# A nanobody against a RelE/ParE family toxin

The target was a type II toxin-antitoxin system RelE/ParE family toxin from Acidobacteriota.

Target sequence: MAYRVKISARAERDLMEIYEHIRAEESERAKNWYFGLGETILSLHNMPGRCPTAPENRKLRQLLYGNKPNVYRLIFRITRKSSHVDVLHIRHGARSQFRISDIK

Starting nanobody, numbered sequentially along the chain: QVQLQESGGGLVQAGGSLRLSCAVSGIIVNFLDMYWYRQAPGKQRELVAIITTDGSINYADSAKGRFTISRDNTKNTVYLQMDNLKPEDTAVYYCNAEFFLLRYWGQGTQVTVSS

In silico complex, binder last:
Amino acid sequence: MAYRVKISARAERDLMEIYEHIRAEESERAKNWYFGLGETILSLHNMPGRCPTAPENRKLRQLLYGNKPNVYRLIFRITRKSSHVDVLHIRHGARSQFRISDIK
Amino acid sequence: QVQLQESGGGLVQAGGSLRLSCAVSGIIVNFLDMYWYRQAPGKQRELVAIITTDGSINYADSAKGRFTISRDNTKNTVYLQMDNLKPEDTAVYYCNAEFFLLRYWGQGTQVTVSS
């Protein structure tokens, strides 16, 4: 069963911030790393339920990408009735818990 | 990593047709917004056609009614069918892909339309 992956406005901003922070345009290594992030997001169209729930909110799930110390958490919600996934946040793994108010 | 290779250019008489191909490697073409651009000698590069991941298609005014962009998922290839070609269509044609904020360019293929 394939899910439609939707990227929230907040997650789009998170992607832009990551793109700029790693200077993805300035090296092939950064560009390839960012490409892998995009592929990881798209992997959620297949069996997104394989991902564990987020510690902050059991209604949300997380998927990790990257290597220590630069690991990012993709925070998403599965809506099984309509077969879609909403990617809500993409956060550096060393950051503190996001708040429930960051979810809309 | 994404690589794009254009082909199908060449010399054709006015009124003729050509089909350009953009072969995509490194990713399934359905995950890309795909663009055709062209650049005539002494002119700025201009957009010709777009096909987005959701299948939406847009054309520049100069291409409407004569050019058709399409995508073949089984061959991982995007096409530009160019009909009723005019000398003004003479240019190097480039395909371009966007994946999230990343952009990838092919090397281009020459189209020359003789009168």

Every structure and every effect on binding described here was a computed prediction, not a measurement.

## Position 101 and the outlying loop residues

The first design carried L101F in the binder's CDR3, an edit computed to be strongly unfavorable. L101 had rested against the target's M16 and Y19, but with phenylalanine there the nanobody could not be placed reliably. A rigid ring needs different room from leucine, though without a dependable structure the cause was unclear. The starting sequence remained the current lead.

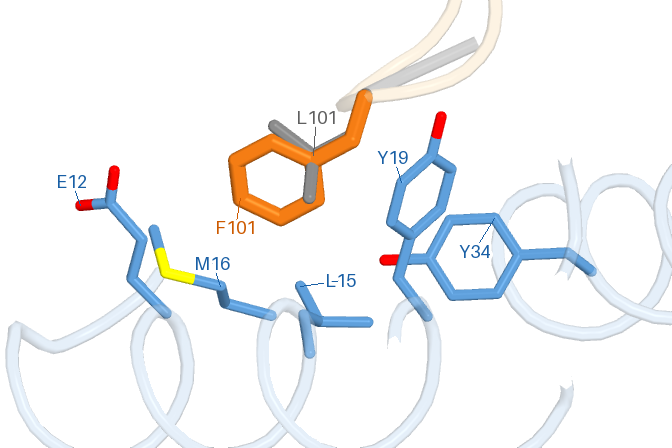
L101F beside target E12, L15, M16, Y19 and Y34, with the old side chain in gray, the new one in orange and target residues in blue. Throughout, dashed lines are the polar contacts of just the one model drawn; the text counts only contacts that most of the models share.

The next design combined N30E and D33S in CDR1 with T53N in CDR2, and was computed to be favorable. None of these positions touched the target consistently, before or after, so the contacts did not explain the gain. An effect on loop shape was possible, but no single edit could be credited. All three were carried forward in the current lead.

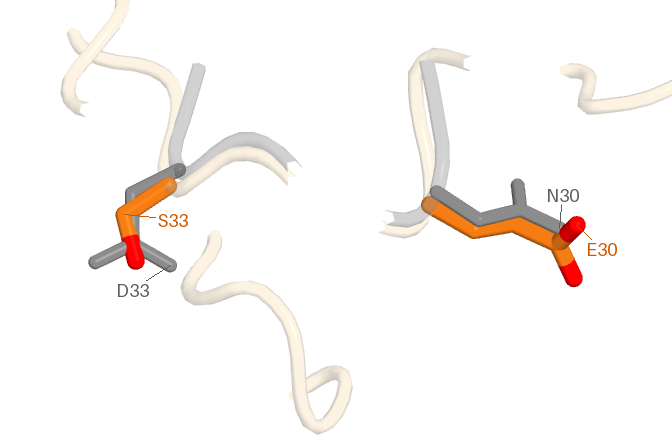
N30E and D33S, with no target residue close enough to be drawn.

On this background, L101F was computed to be favorable. Where leucine had met only target M16 and Y19, the ring also reached E12 and L15, and the residue formed a backbone hydrogen bond to Y19. Its binder neighbor F100 gained contact with target I7 and a backbone hydrogen bond to Y34, while binder F99 lost touch with E39.

The larger side chain appeared to cover this helical surface more fully. Yet the same edit had fared badly in the starting sequence, so its value evidently depended on one or more of N30E, D33S and T53N. F101 joined them in the current lead.

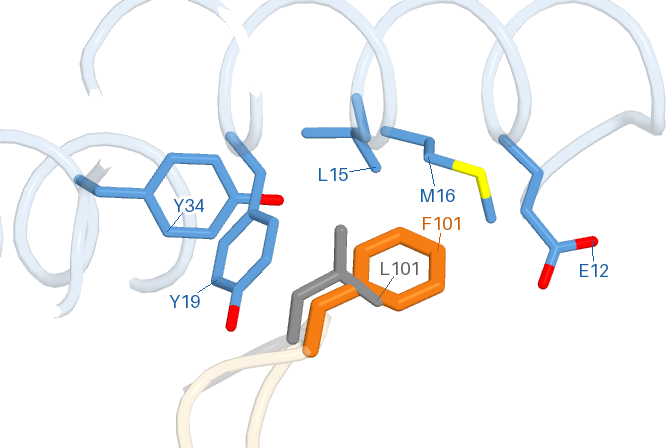
L101F near target E12, L15, M16, Y19 and Y34.

## CDR1 and the center of CDR3

Together, F31Y in CDR1 and F100W and L102H in CDR3 were computed to be strongly unfavorable. In the current lead, binder F31 touched target L42 and H45, F100 sat among I7, L15, Y34, G38, I41 and L42, and L102 lay against Y19, K31, Y34 and F35. The variant had no trustworthy binding arrangement. Added bulk or polarity on this largely nonpolar surface could have been responsible, but the effects could not be separated, and the edits were dropped.

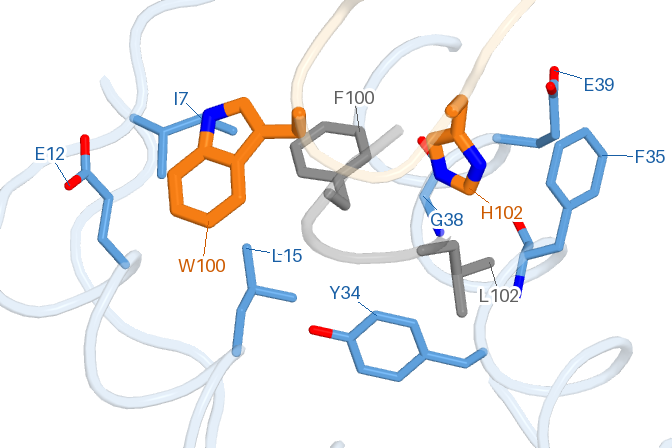
F100W and L102H with target I7, E12, L15, Y34, F35, G38 and E39.

F31W alone made essentially no computed difference. Tryptophan kept the contact with target L42 and gave up the one with H45. This suggested that the position had room for a larger ring and that H45 contributed little. The current lead retained F31.

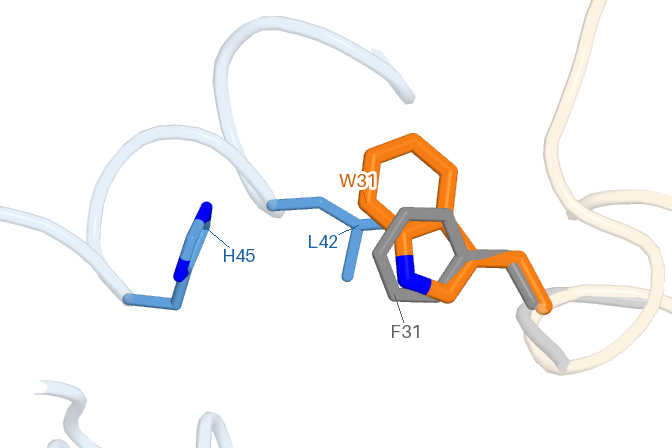
F31W next to target L42 and H45.

A strongly unfavorable result was computed for F100N. The phenylalanine had been surrounded by hydrophobic target residues, including I7, L15, I41 and L42, and with asparagine the complex became uncertain. A short amide would probably leave this pocket underfilled while burying polar atoms that lacked partners. F100 stayed.

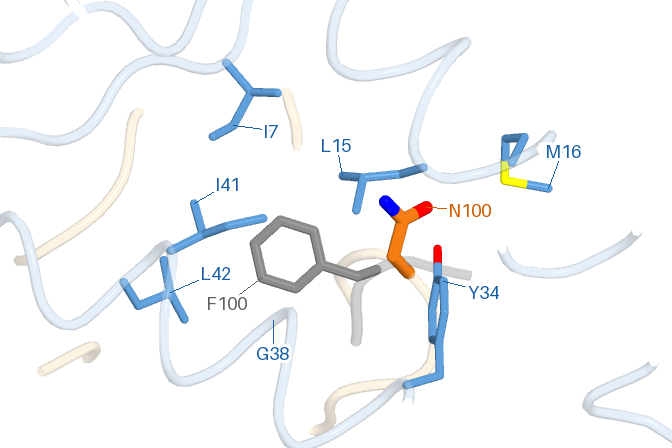
F100N among target I7, L15, M16, Y34, G38, I41 and L42.

The CDR1 edit I28P was computed to be neutral. Neither isoleucine nor proline made lasting contact with the target. Proline restricts the backbone, so the loop seemed to tolerate that constraint without profiting from it. The edit was not kept.

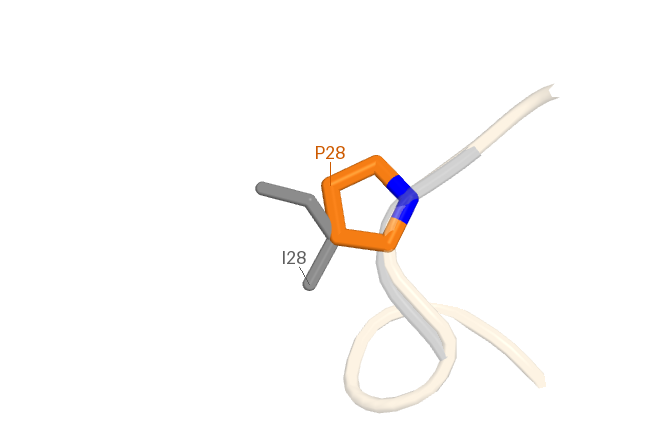
I28P, with no target residue near enough to appear.

F99A, in CDR3, was computed to be highly unfavorable. F99 had lain across target F35, G38 and L42, and the alanine variant found no reliable placement. Glycine has no side chain, so G38 leaves a hollow on the helix where a ring can lie close. Alanine's methyl group was presumably too small to span it, and F99 was retained.

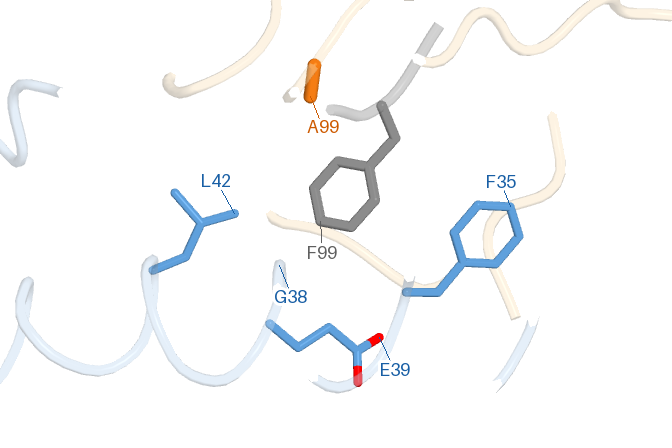
F99A facing target F35, G38, E39 and L42.

## The flanks of CDR3

At the end of CDR3, Y104W was computed to be unfavorable. Tyrosine had leaned on target K31, whereas tryptophan contacted F35 instead, and binder R103 lost its backbone hydrogen bonds to target E25 and K31. The bulkier ring may have pulled this stretch of the loop out of position, with the new aromatic contact failing to compensate. The current lead kept Y104.

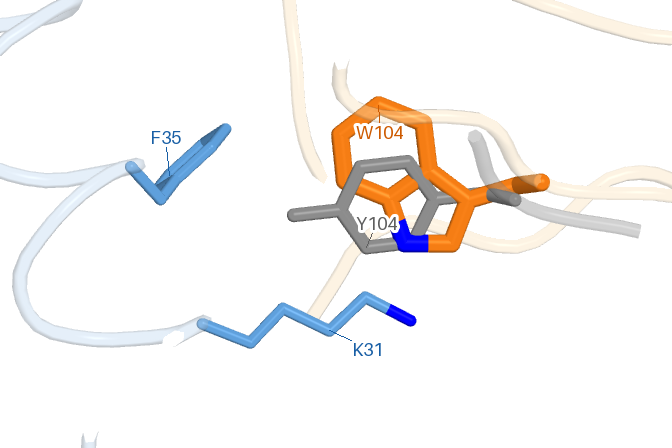
Y104W with target K31 and F35.

The computed effect of F31W, I57T and E98K together was neutral. W31 again touched target L42 but not H45, while position 57 in CDR2 and position 98 in CDR3 had no persistent target contact in either form. Binder F100 lost its packing and backbone hydrogen bond with Y34, and F101 lost its backbone hydrogen bond to Y19. Those interactions were either individually dispensable or offset by something the contacts did not reveal. None of the edits was adopted.

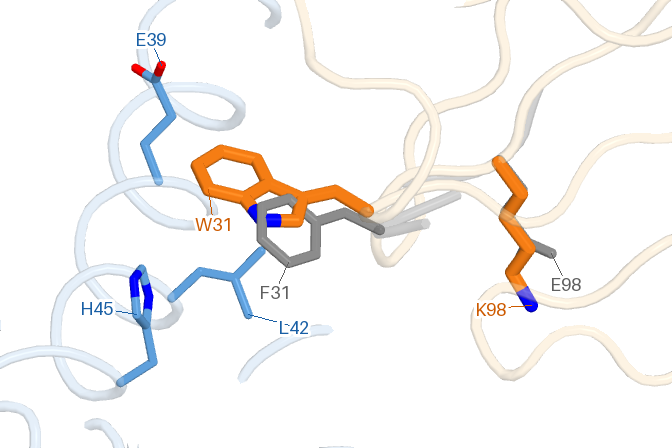
F31W and E98K near target E39, L42 and H45.

A design with F31L, F101L and Y104W was computed to be strongly unfavorable. L31 held target L42 but released H45. L101 fell back to M16 and Y19, losing E12, L15 and the backbone hydrogen bond, and binder F100 no longer reached I7. W104 again traded target K31 for F35, and R103 again lost its bonds to E25 and K31.

This design fared worse than Y104W alone, plausibly because CDR3 had loosened in two places at once, although a cost from F31L could not be excluded. The current lead stood.

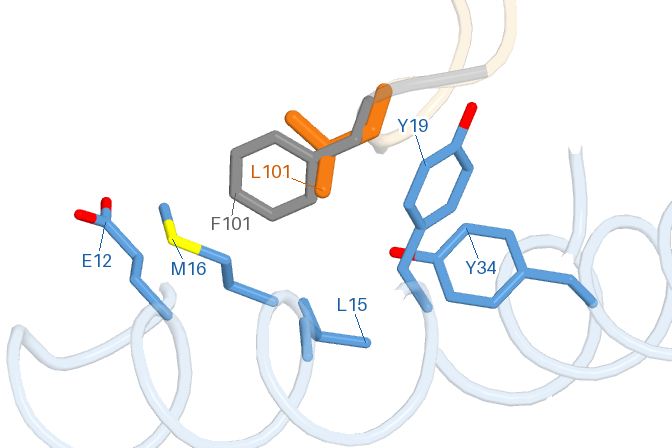
F101L beside target E12, L15, M16, Y19 and Y34.

## The pocket at position 100 and the stretch beside target K31

F100V was computed to be very unfavorable. The ring's contacts, which stretched from target I7 to L42, gave way to an unresolved binding arrangement. Valine is hydrophobic, but it is short and branches close to the backbone, so the pocket seemed to require reach and shape as well as nonpolar character. The edit was discarded.

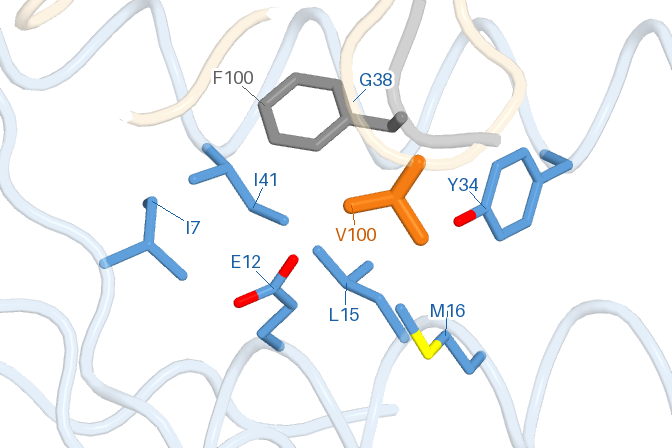
F100V amid target I7, E12, L15, M16, Y34, G38 and I41.

For F100W, the computed effect was unfavorable. Tryptophan still met target I7, L15, G38, I41 and L42 and kept the backbone hydrogen bond to Y34, but no longer nestled against that tyrosine. It did less harm than asparagine or valine, suggesting that a large aromatic could occupy the pocket but that the double ring fitted less well. Since losing Y34 packing had accompanied a neutral result earlier, that loss was probably not the whole explanation. F100 remained.

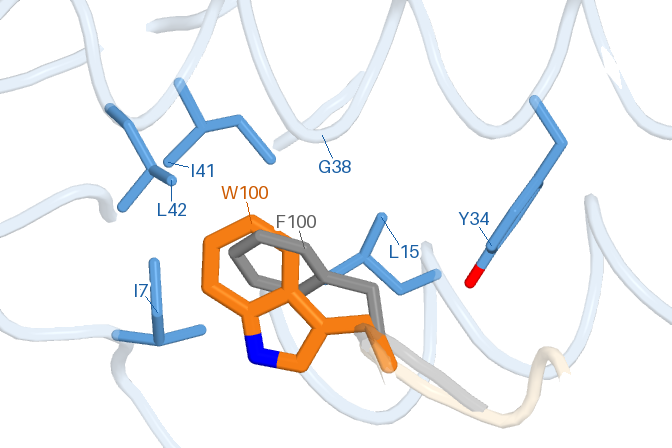
F100W surrounded by target I7, L15, Y34, G38, I41 and L42.

Combining F99A, F100L and L102T was computed to be strongly unfavorable. These edits shrank the binder side chains that had covered the target helix from K31 to L42, and no dependable complex emerged. F99A had been enough to do this alone, so the design said little about leucine at 100 or threonine at 102. All three were dropped.

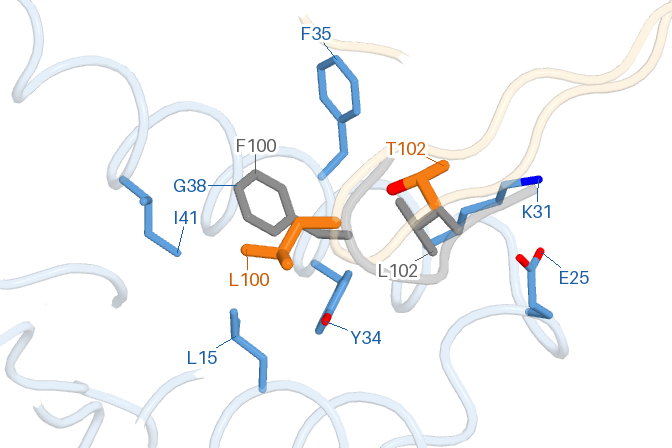
F100L and L102T laid onto the earlier design's pose, with target L15, E25, K31, Y34, F35, G38 and I41.

R103H left the computed outcome about the same. Histidine preserved the backbone hydrogen bonds that arginine had made to target E25 and K31, and binder Q1 picked up a contact and a hydrogen bond with target N32. Position 103 therefore seemed to work through its main chain, with little need for arginine's charge. The current lead was unchanged.

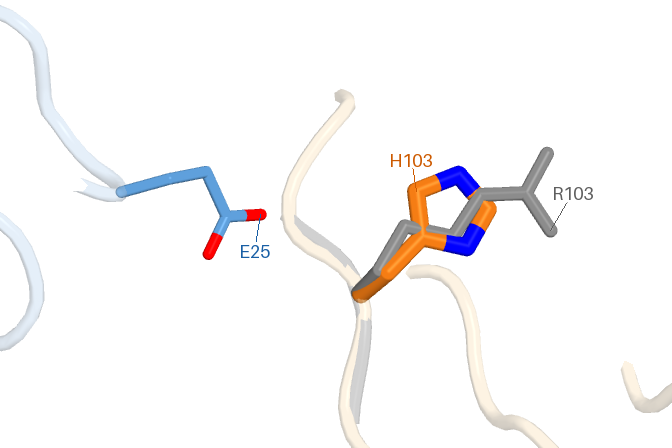
R103H near target E25.

The set F100R, F101L and Y104N was computed to be highly unfavorable. It removed the rings that had occupied the pocket by target I41, covered L15 and M16, and leaned on K31, and the nanobody's position became indeterminate. Burying arginine's charge among hydrophobic residues was a likely cost, though the other edits could also have contributed. None was kept.

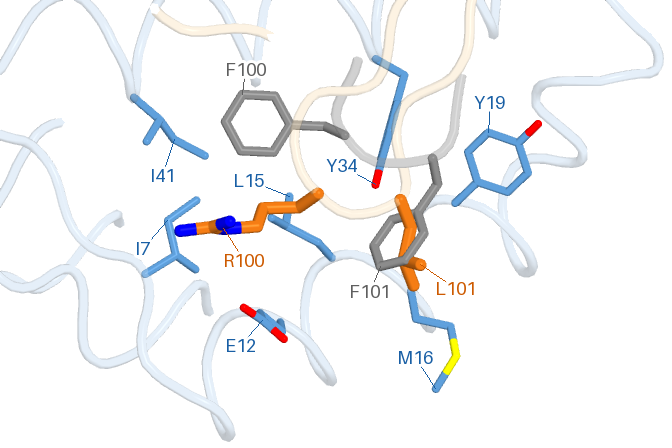
F100R and F101L with target I7, E12, L15, M16, Y19, Y34 and I41.

With F100P, L102W and R103S, the computed result was strongly unfavorable. Neither the hydrophobic contacts of F100 and L102 nor the backbone bonds of R103 could be traced in a credible structure. Proline lacks both a long side chain and a backbone NH, and tryptophan may have crowded the space by target Y19 and Y34, but the causes could not be disentangled. The current lead held.

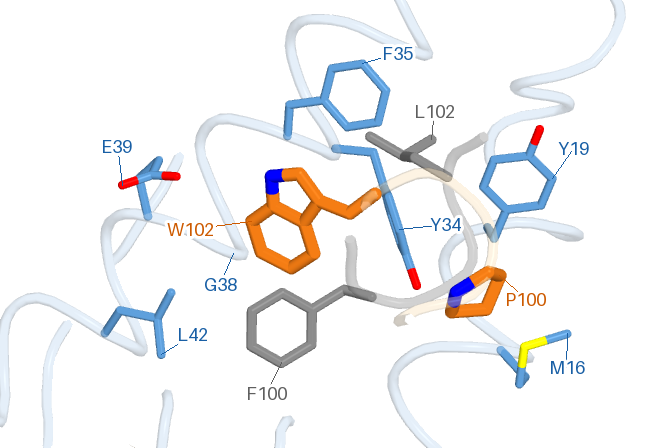
L102W and F100P with target M16, Y19, Y34, F35, G38, E39 and L42.

L102Q was computed to be strongly unfavorable. Leucine had sat among target Y19, K31, Y34 and F35, and with glutamine the complex could no longer be modeled with confidence. The two side chains are similar in size, which pointed to the polar amide as a poor match for this aromatic-lined site. L102 was retained.

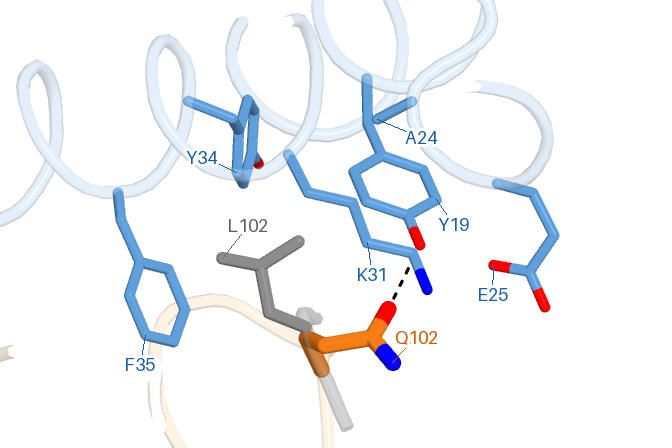
L102Q among target Y19, A24, E25, K31, Y34 and F35.

## The whole interface

The best design overall carried N30E, D33S, T53N and L101F. It was computed to be far more favorable than the starting nanobody, and its interface was predicted with confidence.

Final sequence: QVQLQESGGGLVQAGGSLRLSCAVSGIIVEFLSMYWYRQAPGKQRELVAIITNDGSINYADSAKGRFTISRDNTKNTVYLQMDNLKPEDTAVYYCNAEFFFLRYWGQGTQVTVSS

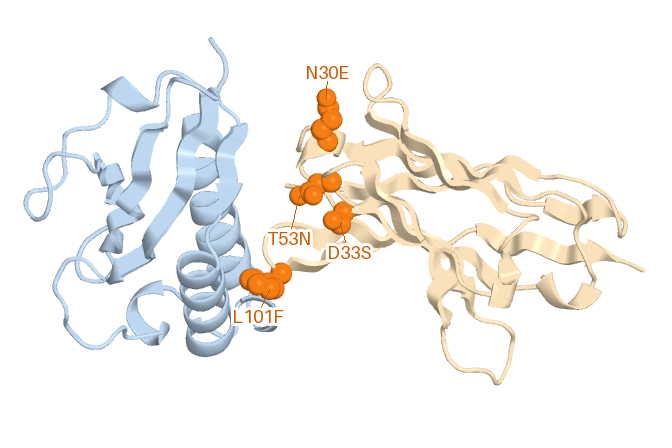
The final complex, with the target in pale blue, the binder in pale orange and the side chains that differ from the start as orange spheres.

The predictions favored a hydrophobic run in CDR3 laid against the target's helices. They called for phenylalanine at binder position 99 over target F35, G38 and L42, phenylalanine at 100 in the pocket lined by I7, L15, Y34 and I41, and leucine at 102 among Y19, K31, Y34 and F35. At 101, against target L15, M16 and Y19, they preferred phenylalanine, but only once N30E, D33S and T53N were present.

At the edges, the predictions favored tyrosine at 104 beside target K31, with the backbone of 103 bonded to E25 and K31. Position 103 accepted arginine or histidine, and binder position 31 accepted phenylalanine or tryptophan against target L42. Binder V2 and I27 touched target F35 but were never varied. The changes predicted to be worth avoiding were a small side chain at 99 or 100, a polar one at 100 or 102, and tryptophan at 100 or 104.